Side-chain swaps in an antibody Fv against a Lactococcus helix-turn-helix protein

The binder, an antibody Fv, covered a polar surface of a helix-turn-helix domain-containing protein from Lactococcus, made up of short helical stretches and the loops between them. All structures and binding outcomes here were computed, and none was measured.

Target sequence: MNDLFYHRLKELVESSGKSANQIERELGYPRNSLNNYKLGGEPSGTRLIGLSEYFNVSPKYLMGIIDQPNDSAAINLFKTLTQE

Starting binder: VH: QVQLQQSDAELVKPGASVKISCKASGYDFVDYLTHWAKQKPEQGLEWIGYIKAKNDETKYNEKFKGKATLTADKSSSTAYMQLNSLTSEDSAVYFCKRGRYAHWGQGTTLTVSS VL: DIQMTQSPASLSVSVGETVTITCRASENIDDDLAWYQQKQGKSPQLLVYAADILEDGVPSRFSGSGSGTQYSLKINSLQSEDFGSYYCQHDYDYPWTFGGGTRLEIK

Backbone model:
């Protein structure tokens, strides 16, 4: 069961201003695809990447590997090394 | 635990303004839309609009443009709705809600009476 | 704006009966429909969203169905706590609109 994936997915949907149905239409997913994860299903690799790109968050965040939507430590280090 | 606590009932005279508050707790207020709705006694609900506290983005039902003004205070996690130029038609219970579906405030009764 | 026509406006029924409340949208809302229960003096409580998805904690005697412009809420084997008002709402596009409500009363 992947409660953290569905929890984070639900939060992203609710903050987007769009319904789950609208997001599914935009991504080309079958109806209720996002709700089915409520039952503990895991996304395929293709679907994980699609959701990650749609919401602009790290796949690791969606899968519960990191706690921030994006790896801000790596981003901050990159900015430090390439900026003044 | 998600909670939306609205300000107390108001009794006001026609022509006045009122500002109803909706204090959020138990979630990250800036990441969700706060919606507002109006319900007259024994009647259906009307959607008024929303505000996204992160960037003050608003959207209004055309029926309520000029009547309602939505604002938010990120530091206190509180959304506000100001209603202007009140008439008896504005007498209703007003609800705030988080996002699309489940989490509603307890309602604020507004009575506009001469 | 999308108009939501809800029927019936009221029902008088007995505990144990099964009821169906219907909601018609003036245009396709693609299953973006929620059902709420509201007790006197309380805020609306979500029962069903996305036409047929039951909210957590809602008894399984409630079910939603429909597609396109026609939707229904069914309550099997009514309990005493089910009396109150019921509303449909579409969330397909803004402005969101609600049905006129159904008052469900004990016979």
């Amino acid at each position: 069961m992947n409660d953290l994936f569905y929890h984070r997915l639900k939060e992203l949907v609710e903050s987007s201003g769009k319904s789950a149905n609208q997001i599914e239409r935009e991504l080309g997913y079958p109806r209720n695809s996002l709700n089915n994860y409520k039952l503990g299903g895991e996304p395929s690799g293709t679907r994980l990447i699609g959701l990650s790109e749609y919401f602009n968050v790290s796949p690791k965040y969606l899968m519960g590997i990191i706690d921030q939507p994006n790896d801000s430590a790596a981003i901050n280090l990159f900015k430090t090394l390439t900026q003044e | 635990q998600v909670q939306l606590q609205q300000s107390d009932a108001e009794l006001v005279k026609p022509g006045a303004s009122v500002k109803i508050s909706c204090k959020a707790s138990g979630y990250d207020f800036v990441d969700y839309l706060t919606h507002w709705a109006k319900q007259k006694p024994e009647q259906g609900l009307e959607w008024i609009g929303y505000i996204k506290a992160k960037n003050d983005e608003t959207k209004y039902n055309e029926k309520f443009k000029g009547k309602a003004t939505l604002t938010a205070d990120k530091s206190s996690s509180t959304a506000y709705m100001q209603l202007n130029s009140l008439t008896s038609e504005d007498s209703a219970v007003y609800f705030c809600k988080r996002g699309r579906y489940a989490h509603w405030g307890q309602g604020t009764t507004l009575t506009v009476s001469s | 704006d999308i108009q939501m026509t809800q029927s019936p406006a009221s029902l008088s029924v007995s505990v144990g009966e099964t009821v169906t409340i219907t909601c018609r949208a003036s245009e396709n809302i693609d299953d973006d429909l929620a059902w709420y229960q509201q007790k006197q003096g309380k805020s609306p409580q979500l029962l069903v969203y996305a036409a047929d998805i039951l909210e957590d904690g809602v008894p399984s005697r409630f079910s939603g169905s429909g597609s396109g412009t026609q939707y229904s809420l069914k309550i099997n084997s009514l309990q005493s706590e089910d009396f109150g008002s019921y509303y449909c709402q579409h969330d397909y596009d803004y402005p969101w609109t609600f049905g006129g409500g159904t008052r469900l009363e004990i016979k």

Residues were numbered sequentially along each chain, not by an antibody scheme. Binder residues are marked heavy or light, and unmarked residues belong to the target. Each candidate was compared with its parent, the best design up to that point.

Modeling suggested that, upon heavy R100K, the binder lost affinity for the target. In CDR-H3, heavy Arg100 had hydrogen-bonded to the backbone of Gly17 and Lys18 and lain against Lys18 and Ser19. The lysine variant could not be placed reliably, so its contacts were unknown. Lysine keeps the charge, which suggested that this loop needed arginine's broad guanidinium group.

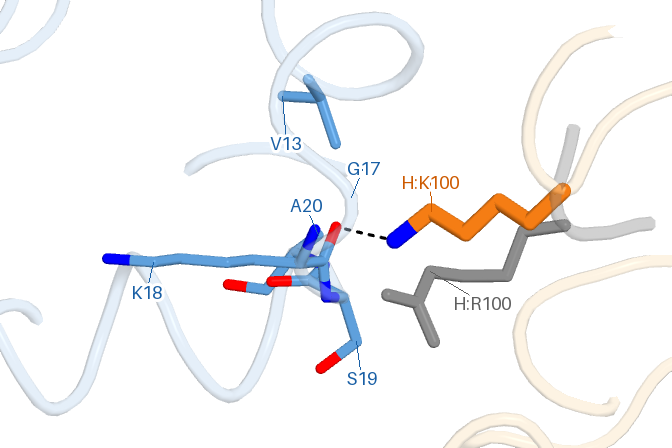
Heavy R100K beside Gly17, Lys18 and Ser19, with the old side chain gray, the new one orange and target residues blue. Dashes in these pictures mark polar contacts in a single prediction; the discussion ignores those that don't recur across predictions.

Carrying heavy R100K together with light L54A, the binder was predicted to bind less well than the parent. Light Leu54, in CDR-L2, had only grazed Lys38. Again no dependable pose emerged, and the arginine swap alone could have accounted for the decline.

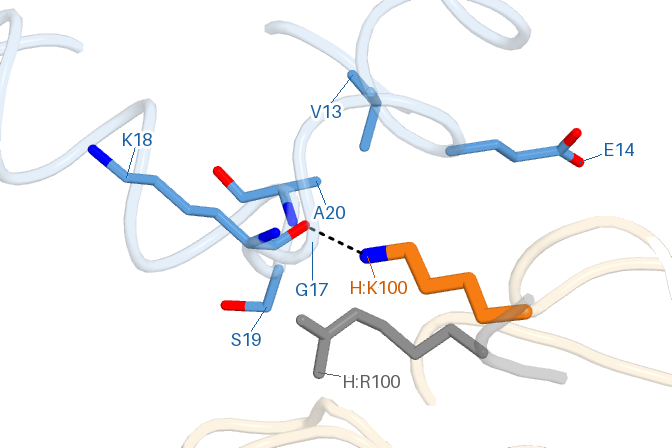
Heavy R100K near Glu14, Gly17, Lys18 and Ser19.

For the light D31Y variant, predicted binding improved greatly. Light Asp31, in CDR-L1, had formed a salt bridge with Arg31. Tyrosine gave that up but still rested on Arg31 and kept the backbone hydrogen bond to Asn21. Light Asp52 now paired with Arg31 and hydrogen-bonded to Asn32, which light Ile53 also contacted, while hydrogen bonds from other binder residues to Lys18, Ser19 and Asn21 were lost. An aromatic ring suits the flat face of an arginine, and here it may have supplied packing while a neighbor balanced the charge. This candidate became the parent.

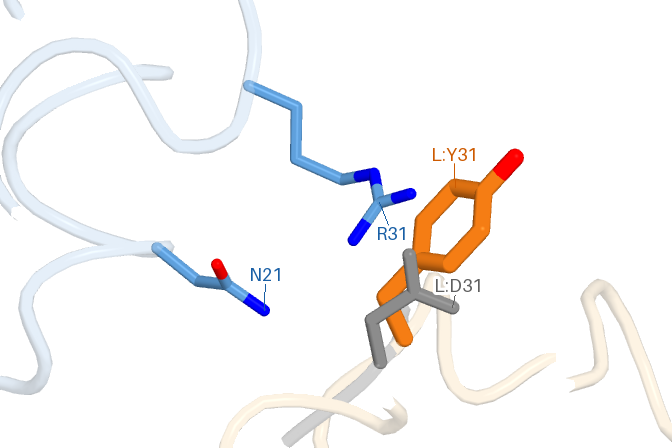
Light D31Y with Asn21 and Arg31.

The heavy R100Q swap compromised predicted affinity. Glutamine hydrogen-bonded to the Lys18 backbone but lacked the arginine's bonds to Gly17 and Gln22 and its packing along Lys18 and Ser19. Light Asp30 and light Asp32 gained contacts, whereas those to Asn32 disappeared. The shorter, neutral side chain apparently covered too little of the loop.

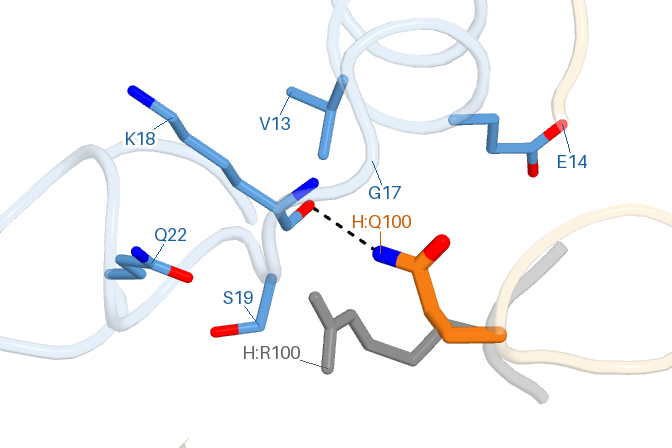
Heavy R100Q near Gly17, Lys18, Ser19 and Gln22.

The paired swaps heavy D31T and heavy L33H strengthened the modeled interaction. Both lay in CDR-H1, where threonine brushed Ser15 as aspartate had, and histidine sat against Gly17 as leucine had. The only new contact was a backbone hydrogen bond between light Ala50 and Arg31. The local contacts did not explain the gain, and neither swap could be credited alone. Both were carried forward.

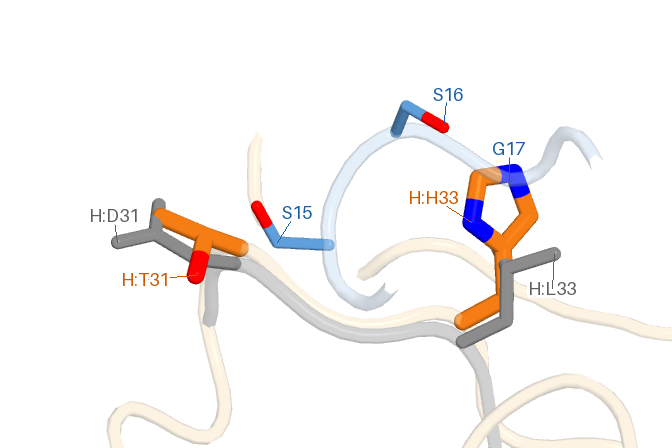
Heavy L33H and heavy D31T near Ser15, Ser16 and Gly17.

Modeling suggested that heavy K52R raised affinity for the target. The lysine, in CDR-H2, had scarcely reached Ser15, whereas arginine hydrogen-bonded to its backbone, and heavy Tyr32 gained a hydrogen bond to Glu11. Backbone carbonyls near the end of a helix are good partners for a long, positively charged donor, which may have favored arginine. The swap joined the parent.

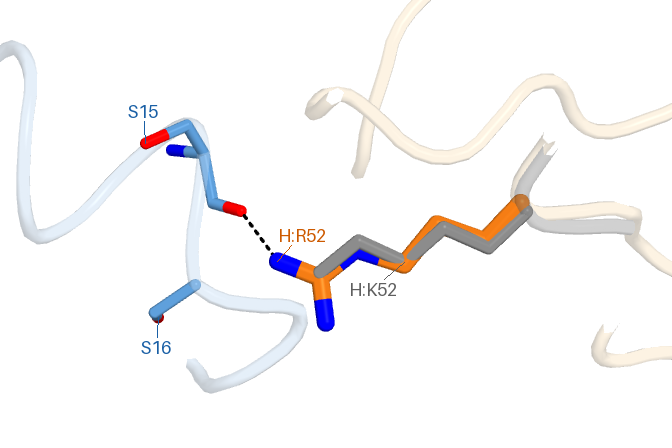
Heavy K52R with Ser15 and Ser16.

Carrying the reversions heavy R52K and light Y31D, the binder was predicted to be severely impaired relative to the parent. Lysine kept the Ser15 backbone bond in this model, so that bond alone did not explain arginine's advantage. Aspartate regained the Arg31 salt bridge but lost the backbone bond to Asn21, and the bonds from heavy Tyr32 to Glu11 and light Asp52 to Asn32 also went. The result agreed with the earlier separate gains at these positions.

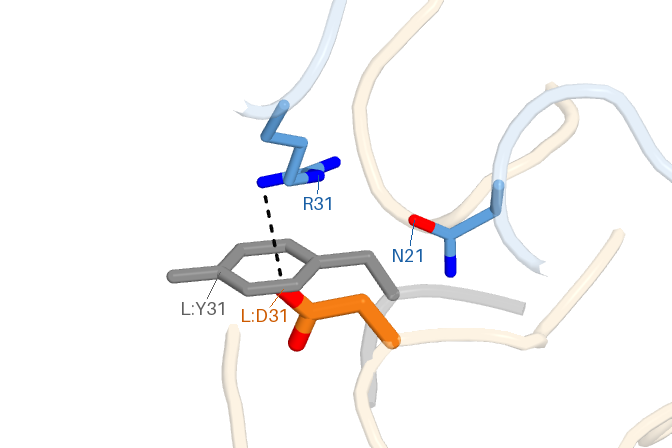
Light Y31D with Asn21 and Arg31.

For the light Y31N variant, binding probably deteriorated. Asparagine kept the backbone bond to Asn21 and still touched Arg31, so the contact pattern offered no explanation. With aspartate and asparagine both inferior, the size and aromatic surface of tyrosine seemed the likely advantage.

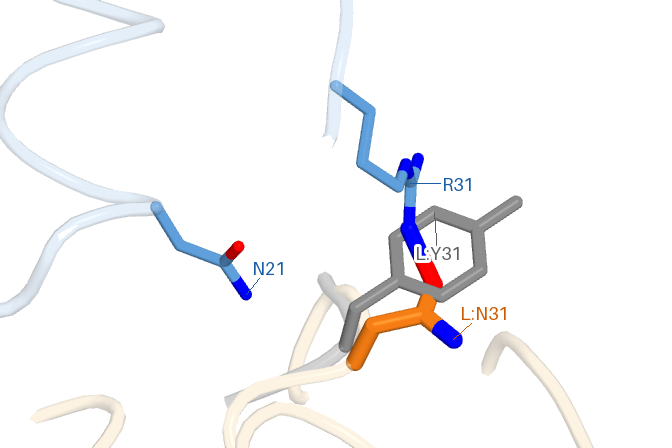
Light Y31N with Asn21 and Arg31.

The light I53Q swap left predicted affinity about the same. Isoleucine, in CDR-L2, had leaned on Asn32 and Asn35. Glutamine stayed against Asn32 and hydrogen-bonded to Asn35, as did light Tyr49. Such bonds may merely have replaced bonds to water, and the parent kept its isoleucine.

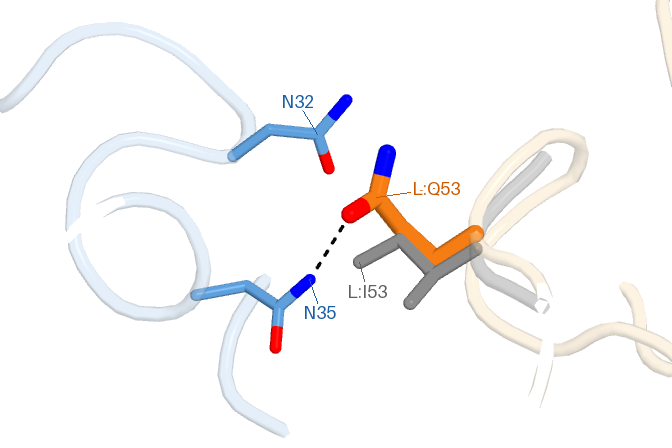
Light I53Q with Asn32 and Asn35.

Heavy N55K combined with heavy D56G had little effect on the modeled interaction. Neither CDR-H2 position held a lasting contact before or after, which probably explained why the shift in charge was tolerated. The pair was not adopted.

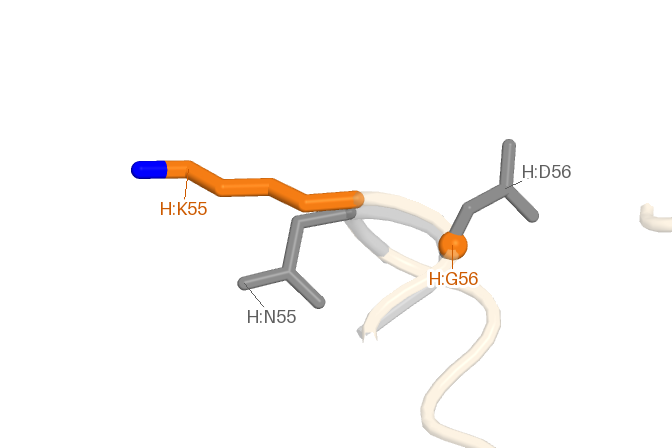
Heavy N55K and heavy D56G, with no target residue close enough to be drawn.

Modeling suggested that, upon light I29V, the binder roughly retained its affinity. Although the position lay in CDR-L1, neither isoleucine nor the slightly smaller valine engaged the target consistently. The parent was unchanged.

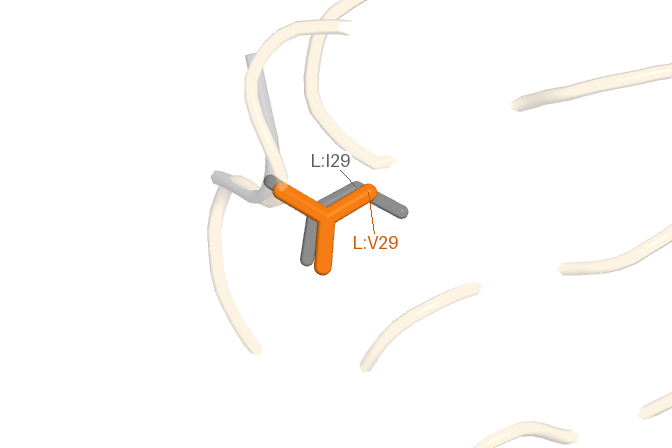
Light I29V, with no target residue close enough to be drawn.

Carrying light Y92L, the binder was predicted to bind about as well as the parent, which was retained. Tyrosine and leucine alike only skimmed Arg25 from CDR-L3, so the ring evidently added little. The bond from heavy Tyr32 to Glu11 vanished without apparent cost.

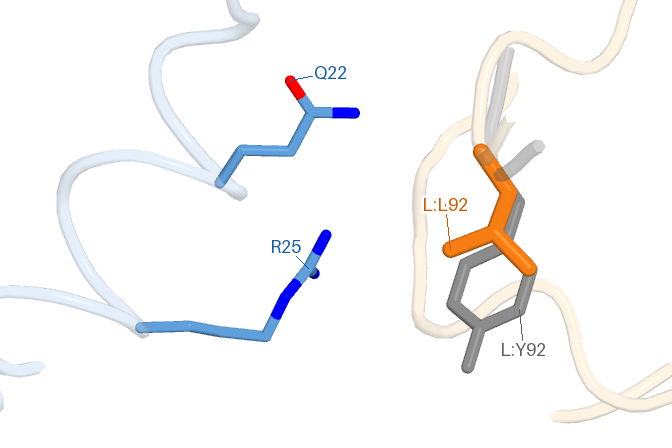
Light Y92L near Gln22 and Arg25.

For the variant with heavy Y32F and heavy Y101W, predicted binding declined. Phenylalanine preserved the packing on Glu14 and Ser15 but had no hydroxyl for Glu11. In CDR-H3, tryptophan pressed on Ser19, which tyrosine had hardly met. The hydrogen bonds from light Ala50 to Arg31 and light Asp52 to Asn32 were also lost. The missing hydroxyl or the added bulk could have been responsible, although the previous candidate had tolerated losing the Glu11 bond.

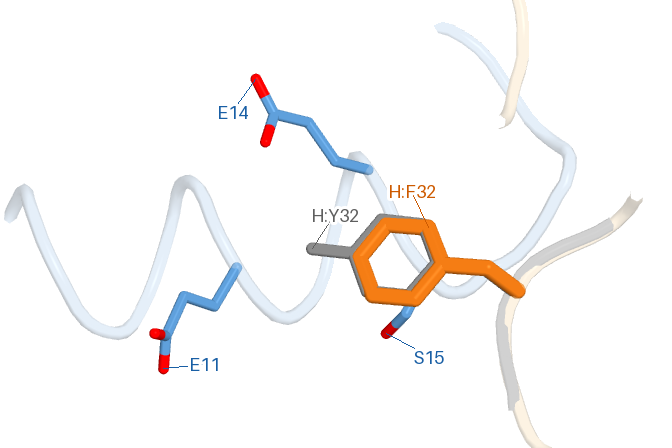
Heavy Y32F with Glu11, Glu14 and Ser15.

The heavy R100Q swap, applied to the current parent, again reduced predicted affinity. Glutamine only lay against Lys18, giving up the Gly17 backbone bond and the packing on Ser19. Light Asp32 bonded to Ser19 and light Tyr49 to Asn35, while heavy Tyr32 released Glu11. The preference for arginine thus held in another background.

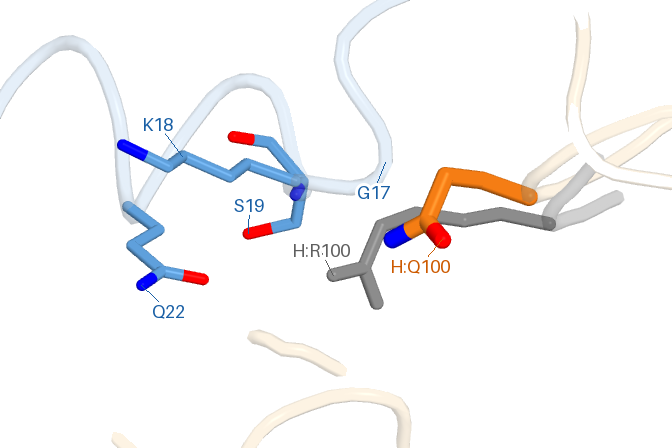
Heavy R100Q near Gly17, Lys18, Ser19 and Gln22.

Heavy R98Y sharply weakened the modeled interaction. The CDR-H3 arginine had formed a salt bridge with Glu14, whereas tyrosine found no stable partner. The bonds from heavy Tyr32 to Glu11 and heavy Arg52 to Ser15 were lost too, though light Asp32 gained a bond to Ser19. The charge pair probably anchored the heavy chain on this helix.

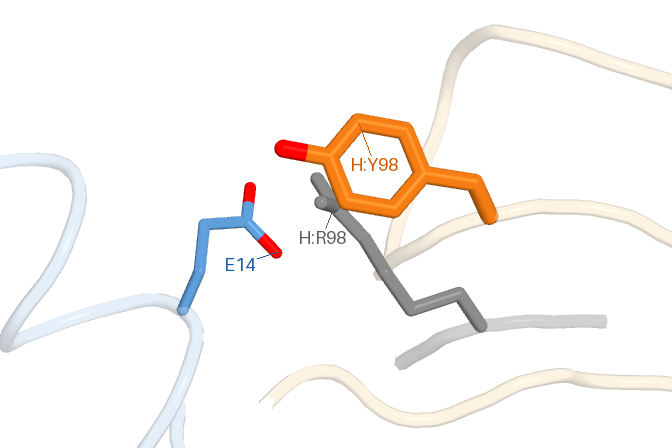
Heavy R98Y with Glu14.

Modeling suggested that, upon heavy H33Q and light D32L, the binder lost affinity. Glutamine sat on Gly17 as histidine had. Leucine touched Asn21 but could not reproduce the aspartate's hydrogen bond to it or its salt bridge with Arg25. Backbone bonds from light Asp30 to Arg25 and light Tyr31 to Asn21 disappeared, while heavy Arg52 gained a bond to the Ser16 backbone. The lost carboxylate was the likelier cause, but the swaps were not tested separately.

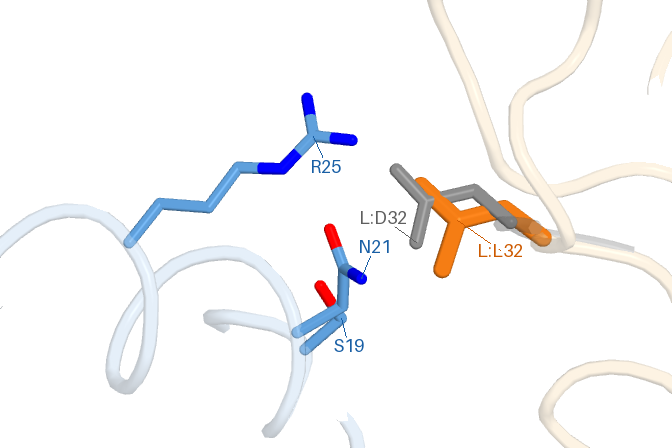
Light D32L with Ser19, Asn21 and Arg25.

The best design overall carried heavy D31T, L33H and K52R with light D31Y. It was predicted to bind far better than the starting Fv, with a confidently modeled interface.

Final binder: VH: QVQLQQSDAELVKPGASVKISCKASGYDFVTYHTHWAKQKPEQGLEWIGYIRAKNDETKYNEKFKGKATLTADKSSSTAYMQLNSLTSEDSAVYFCKRGRYAHWGQGTTLTVSS VL: DIQMTQSPASLSVSVGETVTITCRASENIDYDLAWYQQKQGKSPQLLVYAADILEDGVPSRFSGSGSGTQYSLKINSLQSEDFGSYYCQHDYDYPWTFGGGTRLEIK

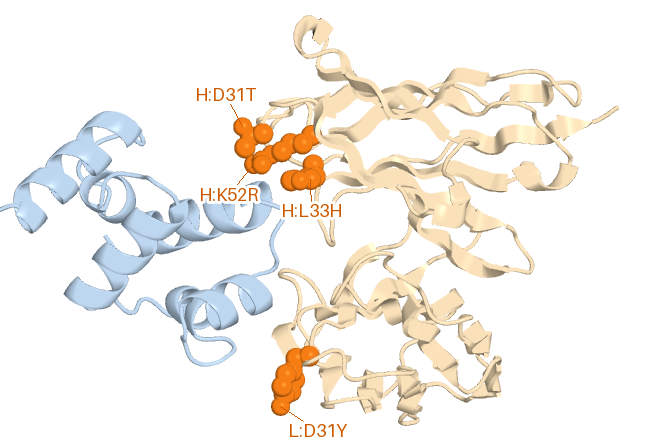
The final complex, with the target pale blue, the binder pale orange and side chains that differ from the start as orange spheres.

On the heavy chain, the predictions favored arginines: heavy Arg98 paired with Glu14, heavy Arg100 along the loop from Gly17 to Ser19, and heavy Arg52 at the Ser15 backbone. Heavy Tyr32 and His33 packed alongside, with heavy Thr31 favored only jointly with the histidine. On the light chain, they favored an aromatic residue at position 31 against the target's Arg31, surrounded by acidic side chains, with light Asp30 and Asp32 facing Arg25, light Asp52 facing Arg31 and light Asp56 facing Lys38. Light 53 accepted isoleucine or glutamine, and the swaps at light 29, light 92 and heavy 55 and 56 offered no gain. The models argued against lysine or glutamine at heavy 100, tyrosine at heavy 98 and small polar residues at light 31, and less certainly against leucine at light 32 or the pairing of heavy Phe32 with heavy Trp101.